# Designing a minibinder against a DUF2089 domain-containing protein from Acidicapsa

Target sequence: MGISSYERQSTREHPLCQLPEEDLDFVLQFVLSSGSLKEMARLYSVSYPTIRTTLDHVITNLQQRVDGAPPDPMTNLLADLVERGELKIGNAKMIRSVYRNALEAITDKEKPQ

Starting binder, 91 residues: NNYDFSEKEAKIMLKILGGIFILPIRRGVSAKKLEEFLEQLIKAIEVLEGPKKAKKVKKKARKAIKKMDSYSDKEKESFIKKIEDYIDKFN

This is the structural model for those sequences.
Amino acid sequence: MGISSYERQSTREHPLCQLPEEDLDFVLQFVLSSGSLKEMARLYSVSYPTIRTTLDHVITNLQQRVDGAPPDPMTNLLADLVERGELKIGNAKMIRSVYRNALEAITDKEKPQ
Amino acid sequence: NNYDFSEKEAKIMLKILGGIFILPIRRGVSAKKLEEFLEQLIKAIEVLEGPKKAKKVKKKARKAIKKMDSYSDKEKESFIKKIEDYIDKFN
Repeated sequence: MGISSYERQSTREHPLCQLPEEDLDFVLQFVLSSGSLKEMARLYSVSYPTIRTTLDHVITNLQQRVDGAPPDPMTNLLADLVERGELKIGNAKMIRSVYRNALEAITDKEKPQ
Repeated sequence: NNYDFSEKEAKIMLKILGGIFILPIRRGVSAKKLEEFLEQLIKAIEVLEGPKKAKKVKKKARKAIKKMDSYSDKEKESFIKKIEDYIDKFN
């Protein structure tokens, strides 16, 4: 069994790893606290409303990185071509789909879909 | 009638889809999967050179793809070179 069959999306940086170090540390402590916001408030010496607000900000930052997950060079190229009017957005979406399918085929040659 | 893209757009699509098609060839992806990628490439060729030429290119490519599992690395690179040369014709 080759490492490539379940390689981490290692050609792209993990969304958690893209967080600022402070936010990443917060996530670490949150997991170690079993999600206890009371414990988090104690560890950070802040009020419960403050720690909830901090968590919400961390979640927002993480969601932005998940939604914009590691830049796809093909997606950037296609977006630029569409912006310049050289490629219609429908055709750009089709090309991106073909590209993603090709990468998936290289990584997992026998996917059942 | 053609697909919904101009000759200029078809050149761009041919270049990009041709490049995408080369990757799985080098990595030994199955013939069935390679045929799926070929379908999109042929659409661009049909716009650029007409349905008769596109049919000929499709037939030749499918014949090579069916044999691809037995190709040496040298034979794969020769086929890739033909793809690259074909795409360069439209630069």

The site ran from a target loop (Glu86, Leu87, Lys88) along a largely hydrophobic helix (Asn91 to Ile106), with Met74 alongside. The binder met it with two helices and adjoining loops. All structures and outcomes here were computed, and none was measured experimentally. Each trial was compared with the reference, the best design up to that point.

## Helix 2 and the target's Lys88 loop

Trial 1, F37Y, came out behind in the prediction. In binder helix 2, Phe37 had rested against target Asn101, Ala102 and Ala105. Tyrosine kept only Ala102, and binder Lys33 lost target Ala105. In this setting, the added hydroxyl seemingly disturbed the packing without finding a partner.

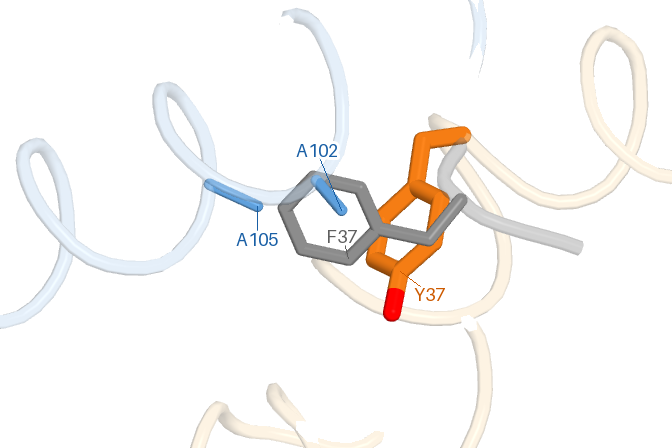
F37Y near target Ala102 and Ala105, the old binder overlaid on the new pose, with the old side chain gray, the new one orange and target residues blue. Only one of the repeated predictions is pictured each time, with dashes for its possible hydrogen bonds; the text counts only contacts that most of the models share.

In trial 2, D4G+E9S+L17F gave a large predicted loss. Binder Asp4, in the N-terminal loop, had formed a salt bridge with target Lys88. In helix 1, Glu9 had hydrogen-bonded to target Asn91 and the Lys88 backbone, while Leu17 lay against target Ile95 and Val98. The variant could not be placed reliably, and no single replacement could be blamed.

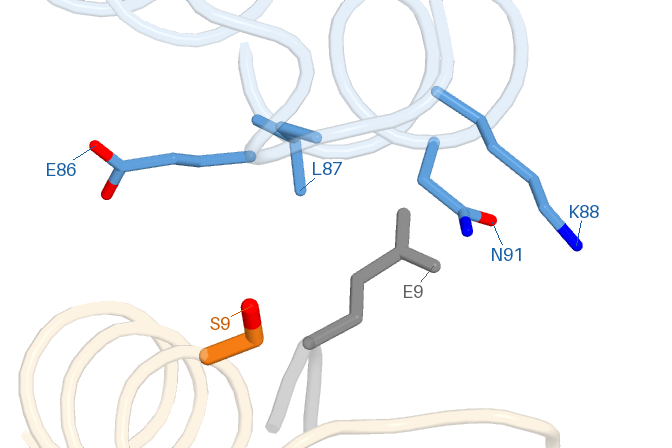
E9S on the earlier design's pose, beside target Glu86, Leu87, Lys88 and Asn91.

Trial 3, E9R+R27K, underperformed badly in silico, leaving the binding geometry uncertain. Binder Arg27, in helix 1, had touched target Ile106, and lysine preserved its charge. E9R reversed a charge beside target Lys88, making repulsion a plausible but unproven cause.

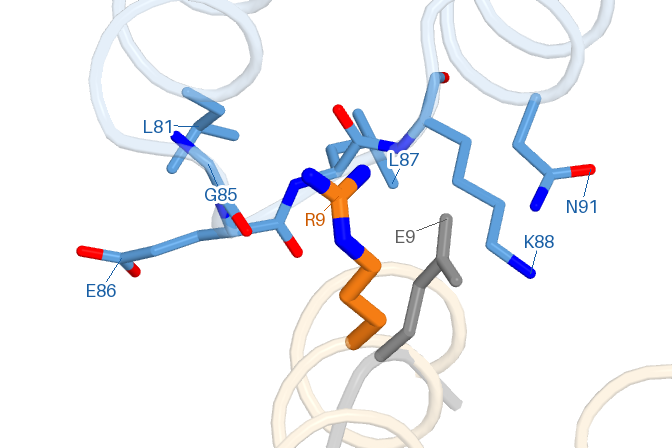
E9R on the earlier design's pose, near target Glu86, Leu87, Lys88 and Asn91.

With E9W alone, in trial 4, the modelled interaction got much weaker. No dependable complex emerged. Binder Glu9 had both leaned on target Leu87 and Lys88 and made hydrogen bonds, and a bulky, uncharged indole probably could not do both.

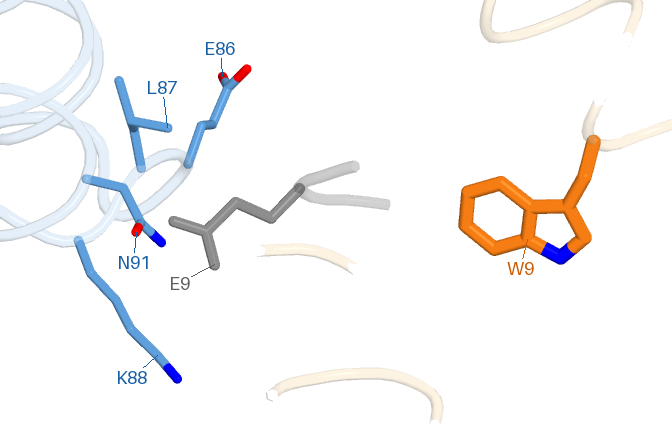
E9W on the earlier design's pose, beside target Leu87, Lys88 and Asn91.

Trial 5, E9W+I12V+K33L, also fell far behind in the prediction. It shortened binder Ile12, which had touched target Glu86, and removed the charge of binder Lys33, next to target Ala105. The pose was again unresolved. Since E9W had sufficed for such a loss, little could be learned about its companions.

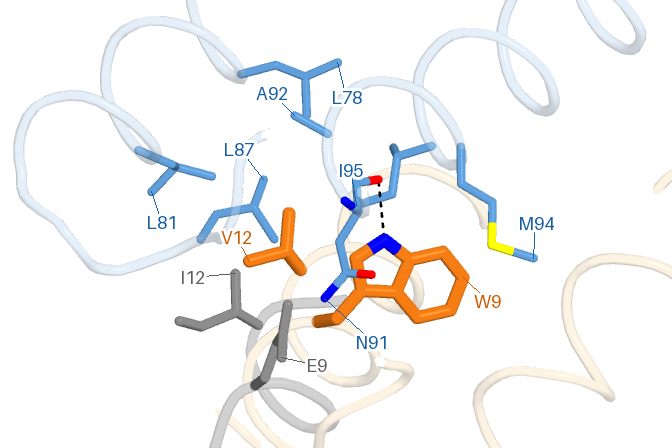
E9W and I12V with target residues including Leu81, Leu87, Asn91 and Ile95.

## The hydrophobic face and its edges

For I12S+F37Q, in trial 6, the predicted loss was large. Both replacements made a hydrophobic contact residue polar, one facing target Glu86 and the other target Ala102 and Ala105. Lost nonpolar packing was a likely cause, though no trustworthy pose was available to show it.

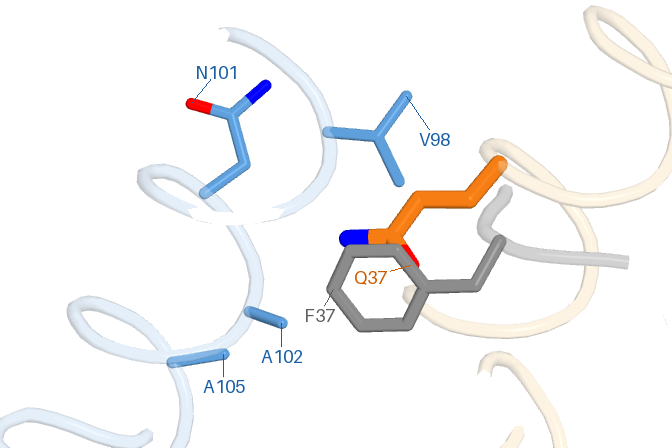
F37Q on the earlier design's pose, near target Val98, Asn101, Ala102 and Ala105.

Trial 7, I16Q+I20Y+V29E, was expected to hurt severely. In binder helix 1, Ile16 and Ile20 had shared target Met74, with Ile20 also reaching Val98 and Tyr99. Binder Val29, in a loop, had covered target Ala105 and Ile106. Each replacement brought a polar group to a nonpolar surface, and the model found no convincing arrangement.

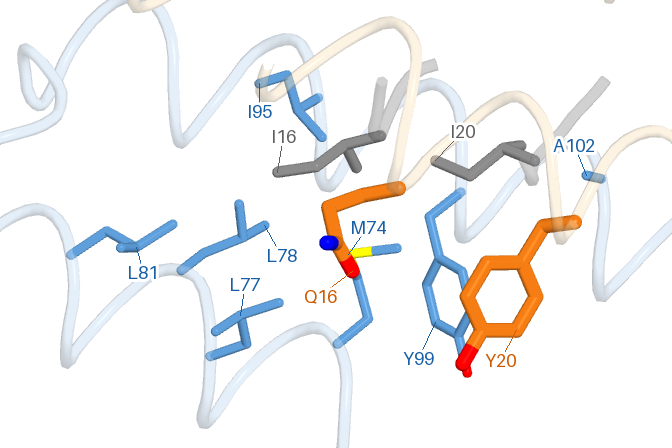
I20Y and I16Q with target residues including Met74, Ile95, Tyr99 and Ala102.

In trial 8, E9K+L17Q weakened the modelled interaction sharply. It put a positive charge beside target Lys88 and an amide against hydrophobic target Ile95 and Val98. Either could have accounted for the uncertain placement, so the starting design remained the reference.

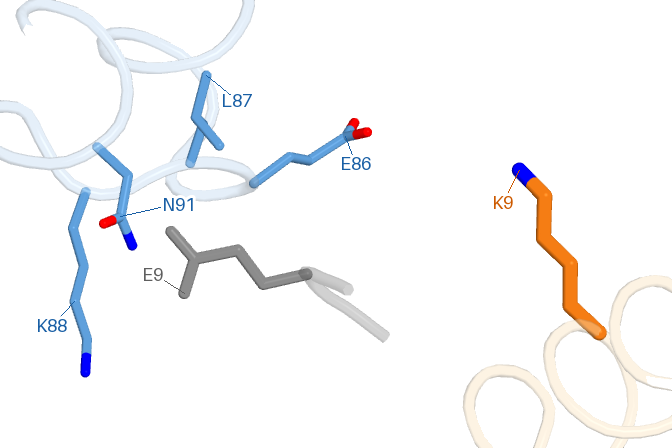
E9K on the earlier design's pose, beside target Leu87, Lys88 and Asn91.

Trial 9, R27H, outperformed the reference in silico and took its place. Histidine lay against target Ile106 just as arginine had, so the contacts did not explain the gain. A compact, mostly neutral ring may have suited this hydrophobic neighbor better than a long, charged chain.

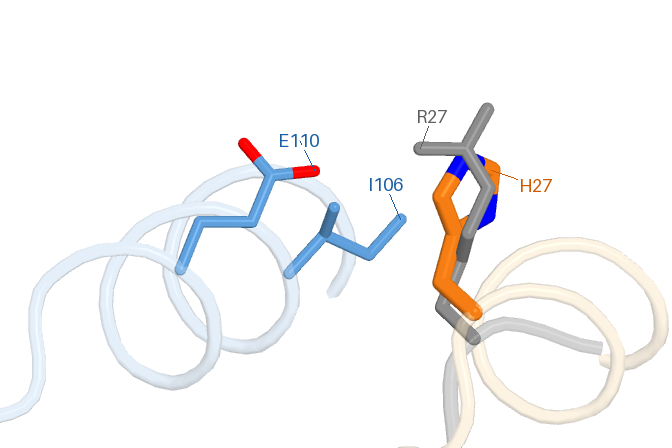
R27H near target Ile106 and Glu110.

Trial 10, I20R+F37Y, brought a large predicted loss. Arginine introduced a charge where binder Ile20 had nestled among target Met74, Val98 and Tyr99, and no reliable pose remained. The cost of burying that charge was a reasonable suspect, although F37Y had already hurt on its own.

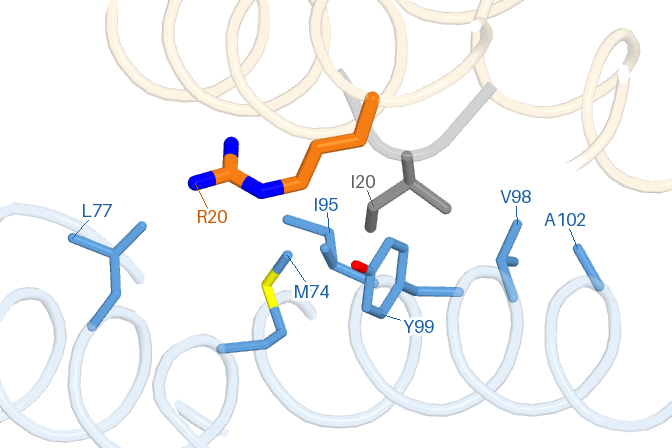
I20R among target residues including Met74, Val98, Tyr99 and Ala102.

## The N-terminal loop and helix 1

F5M+P24A came out ahead in the prediction in trial 11 and became the reference. Binder Met5, like Phe5, only grazed target Lys88 and Asn91. Binder Pro24 had brushed target Ala102 and Ile106, whereas alanine made no lasting contact. Elsewhere, binder Ile16 gained target Ile95, and binder Phe37 traded target Ala105 for Val98. Removing a proline may have let helix 1 settle differently, but neither replacement was tested separately.

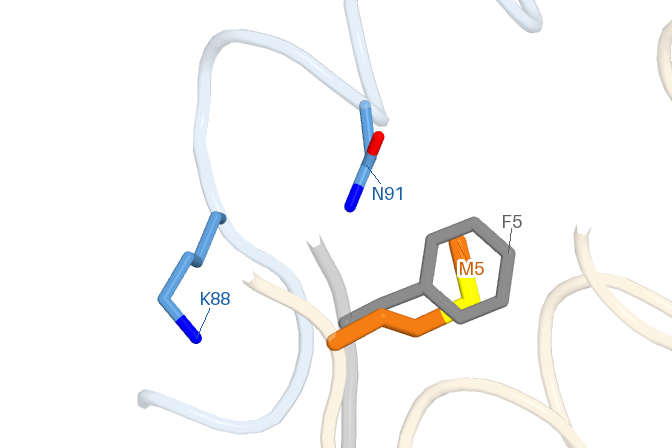
F5M near target Lys88 and Asn91.

Trial 12, D4G+H27A, was expected to hurt. Binder Gly4 kept a backbone hydrogen bond to target Lys88 but gave up the aspartate's salt bridge and packing there. Binder Ala27 still touched target Ile106. The missing charge pair was the visible difference, though the smaller residue at 27 could also have contributed.

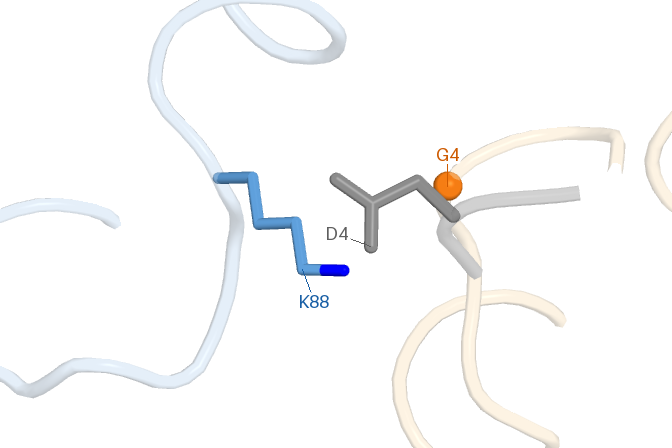
D4G beside target Lys88.

In trial 13, L17F underperformed in silico. Phenylalanine met the same target residues as leucine: Met94, Ile95 and Val98. Binder Tyr3 picked up target Met94 and binder Ile12 reached target Leu81, but binder Met13 lost target Leu87 and binder Gln40 lost target Met94. The rigid ring apparently shifted its neighbors into a poorer fit.

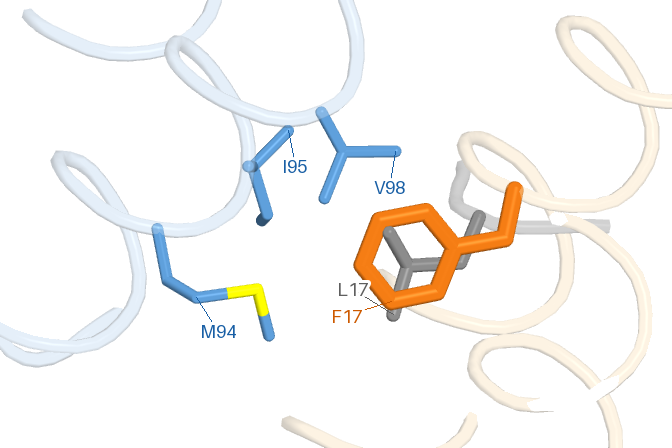
L17F against target Met94, Ile95 and Val98.

## Around target Val98

Trial 14, Q40K, left the modelled interaction essentially unchanged, and the reference stood. In binder helix 2, lysine lay against target Met94 and Val98 as glutamine had. The contact presumably relied on the methylene groups common to both side chains.

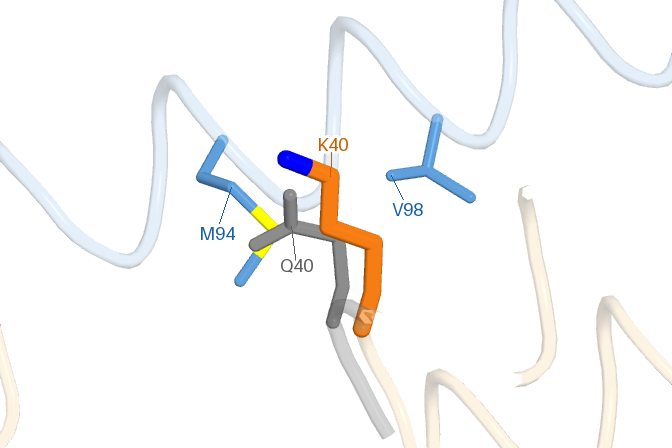
Q40K beside target Met94 and Val98.

Trial 15, F37Y+Q40K+L41A, delivered a predicted gain and became the reference. Binder Tyr37 kept phenylalanine's packing on target Val98, Asn101 and Ala102, and added hydrogen bonds to Asn101 and the Ala102 backbone. Binder Lys40 kept its partners, binder position 41 had no persistent target contact before or after, and binder Val29 lost target Ile106.

Unlike in trial 1, the hydroxyl found partners. The smaller Ala41 or the replacements adopted earlier may have allowed this, but the gain could be credited only to the combination.

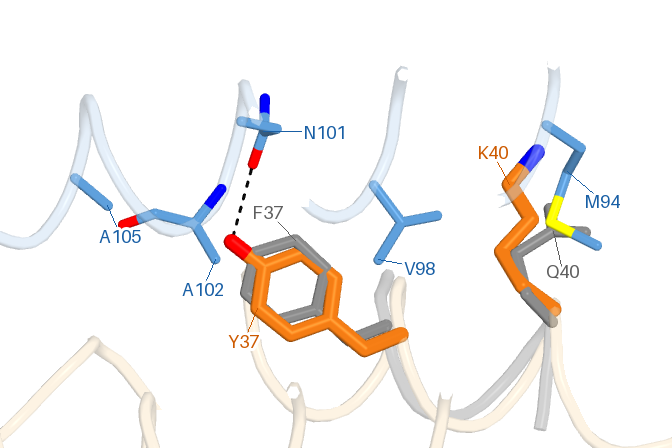
F37Y and Q40K along target Met94, Val98, Asn101, Ala102 and Ala105.

With I20W, in trial 16, the design came out far behind in the prediction. Tryptophan kept target Met74 and Tyr99 but lost Val98. New contacts from binder Met13 to target Met94 and from binder Lys33 to target Ala105 did not compensate. The indole was probably too large for this spot, suggesting that shape mattered as well as hydrophobicity.

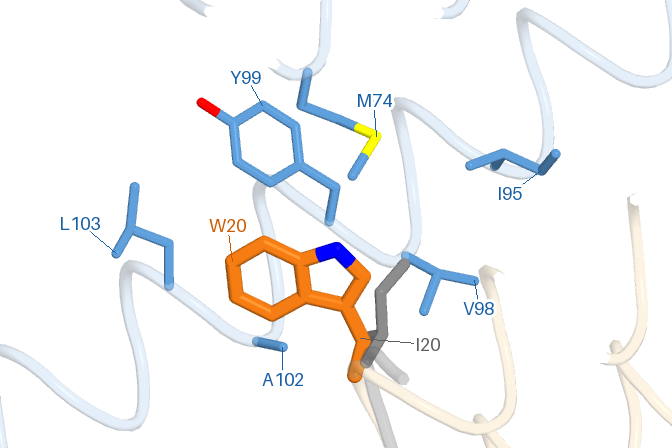
I20W among target residues including Met74, Val98 and Tyr99.

## What the target wants

The overall best design came from trial 15 and carried F5M+P24A+R27H+F37Y+Q40K+L41A. It far outperformed the start in silico, and its interface was modelled with confidence.

Its sequence: NNYDMSEKEAKIMLKILGGIFILAIRHGVSAKKLEEYLEKAIKAIEVLEGPKKAKKVKKKARKAIKKMDSYSDKEKESFIKKIEDYIDKFN

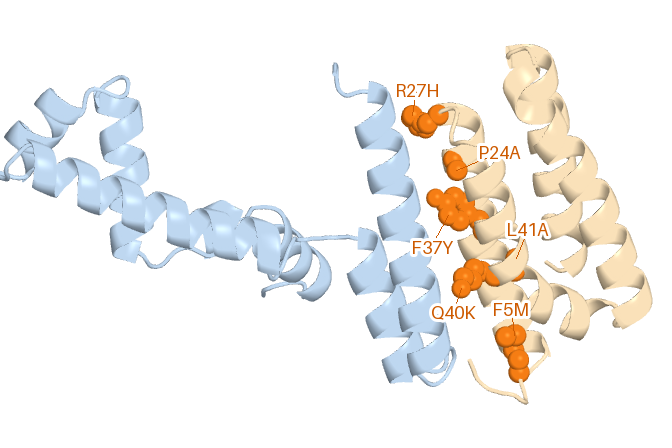
The whole final complex, target pale blue and binder pale orange, with side chains that differ from the start as orange spheres.

At the target's Lys88 loop, the predictions favored acidic binder residues. Glu9 ended with a salt bridge to Lys88 and hydrogen bonds to its backbone and to Asn91. Every variant that replaced Glu9 fared far worse, though only tryptophan was tested alone. The case for Asp4 was weaker, since it was only changed in combination.

In the center, the predictions favored aliphatic side chains at binder Ile16, Leu17 and Ile20, covering target Met74, Met94, Ile95, Val98 and Tyr99. Binder Ile12 and Met13 extended this packing toward the loop. Further along, they preferred histidine to arginine at binder position 27, against target Ile106, and an aromatic ring at 37, where tyrosine was favored only in a setting that let it hydrogen-bond. Binder position 40 accepted glutamine or lysine.

The changes to avoid, according to the predictions, were loss of the glutamate at binder position 9, larger aromatics at 17 or 20 and, on the evidence of combined replacements, polar or charged groups in the hydrophobic center.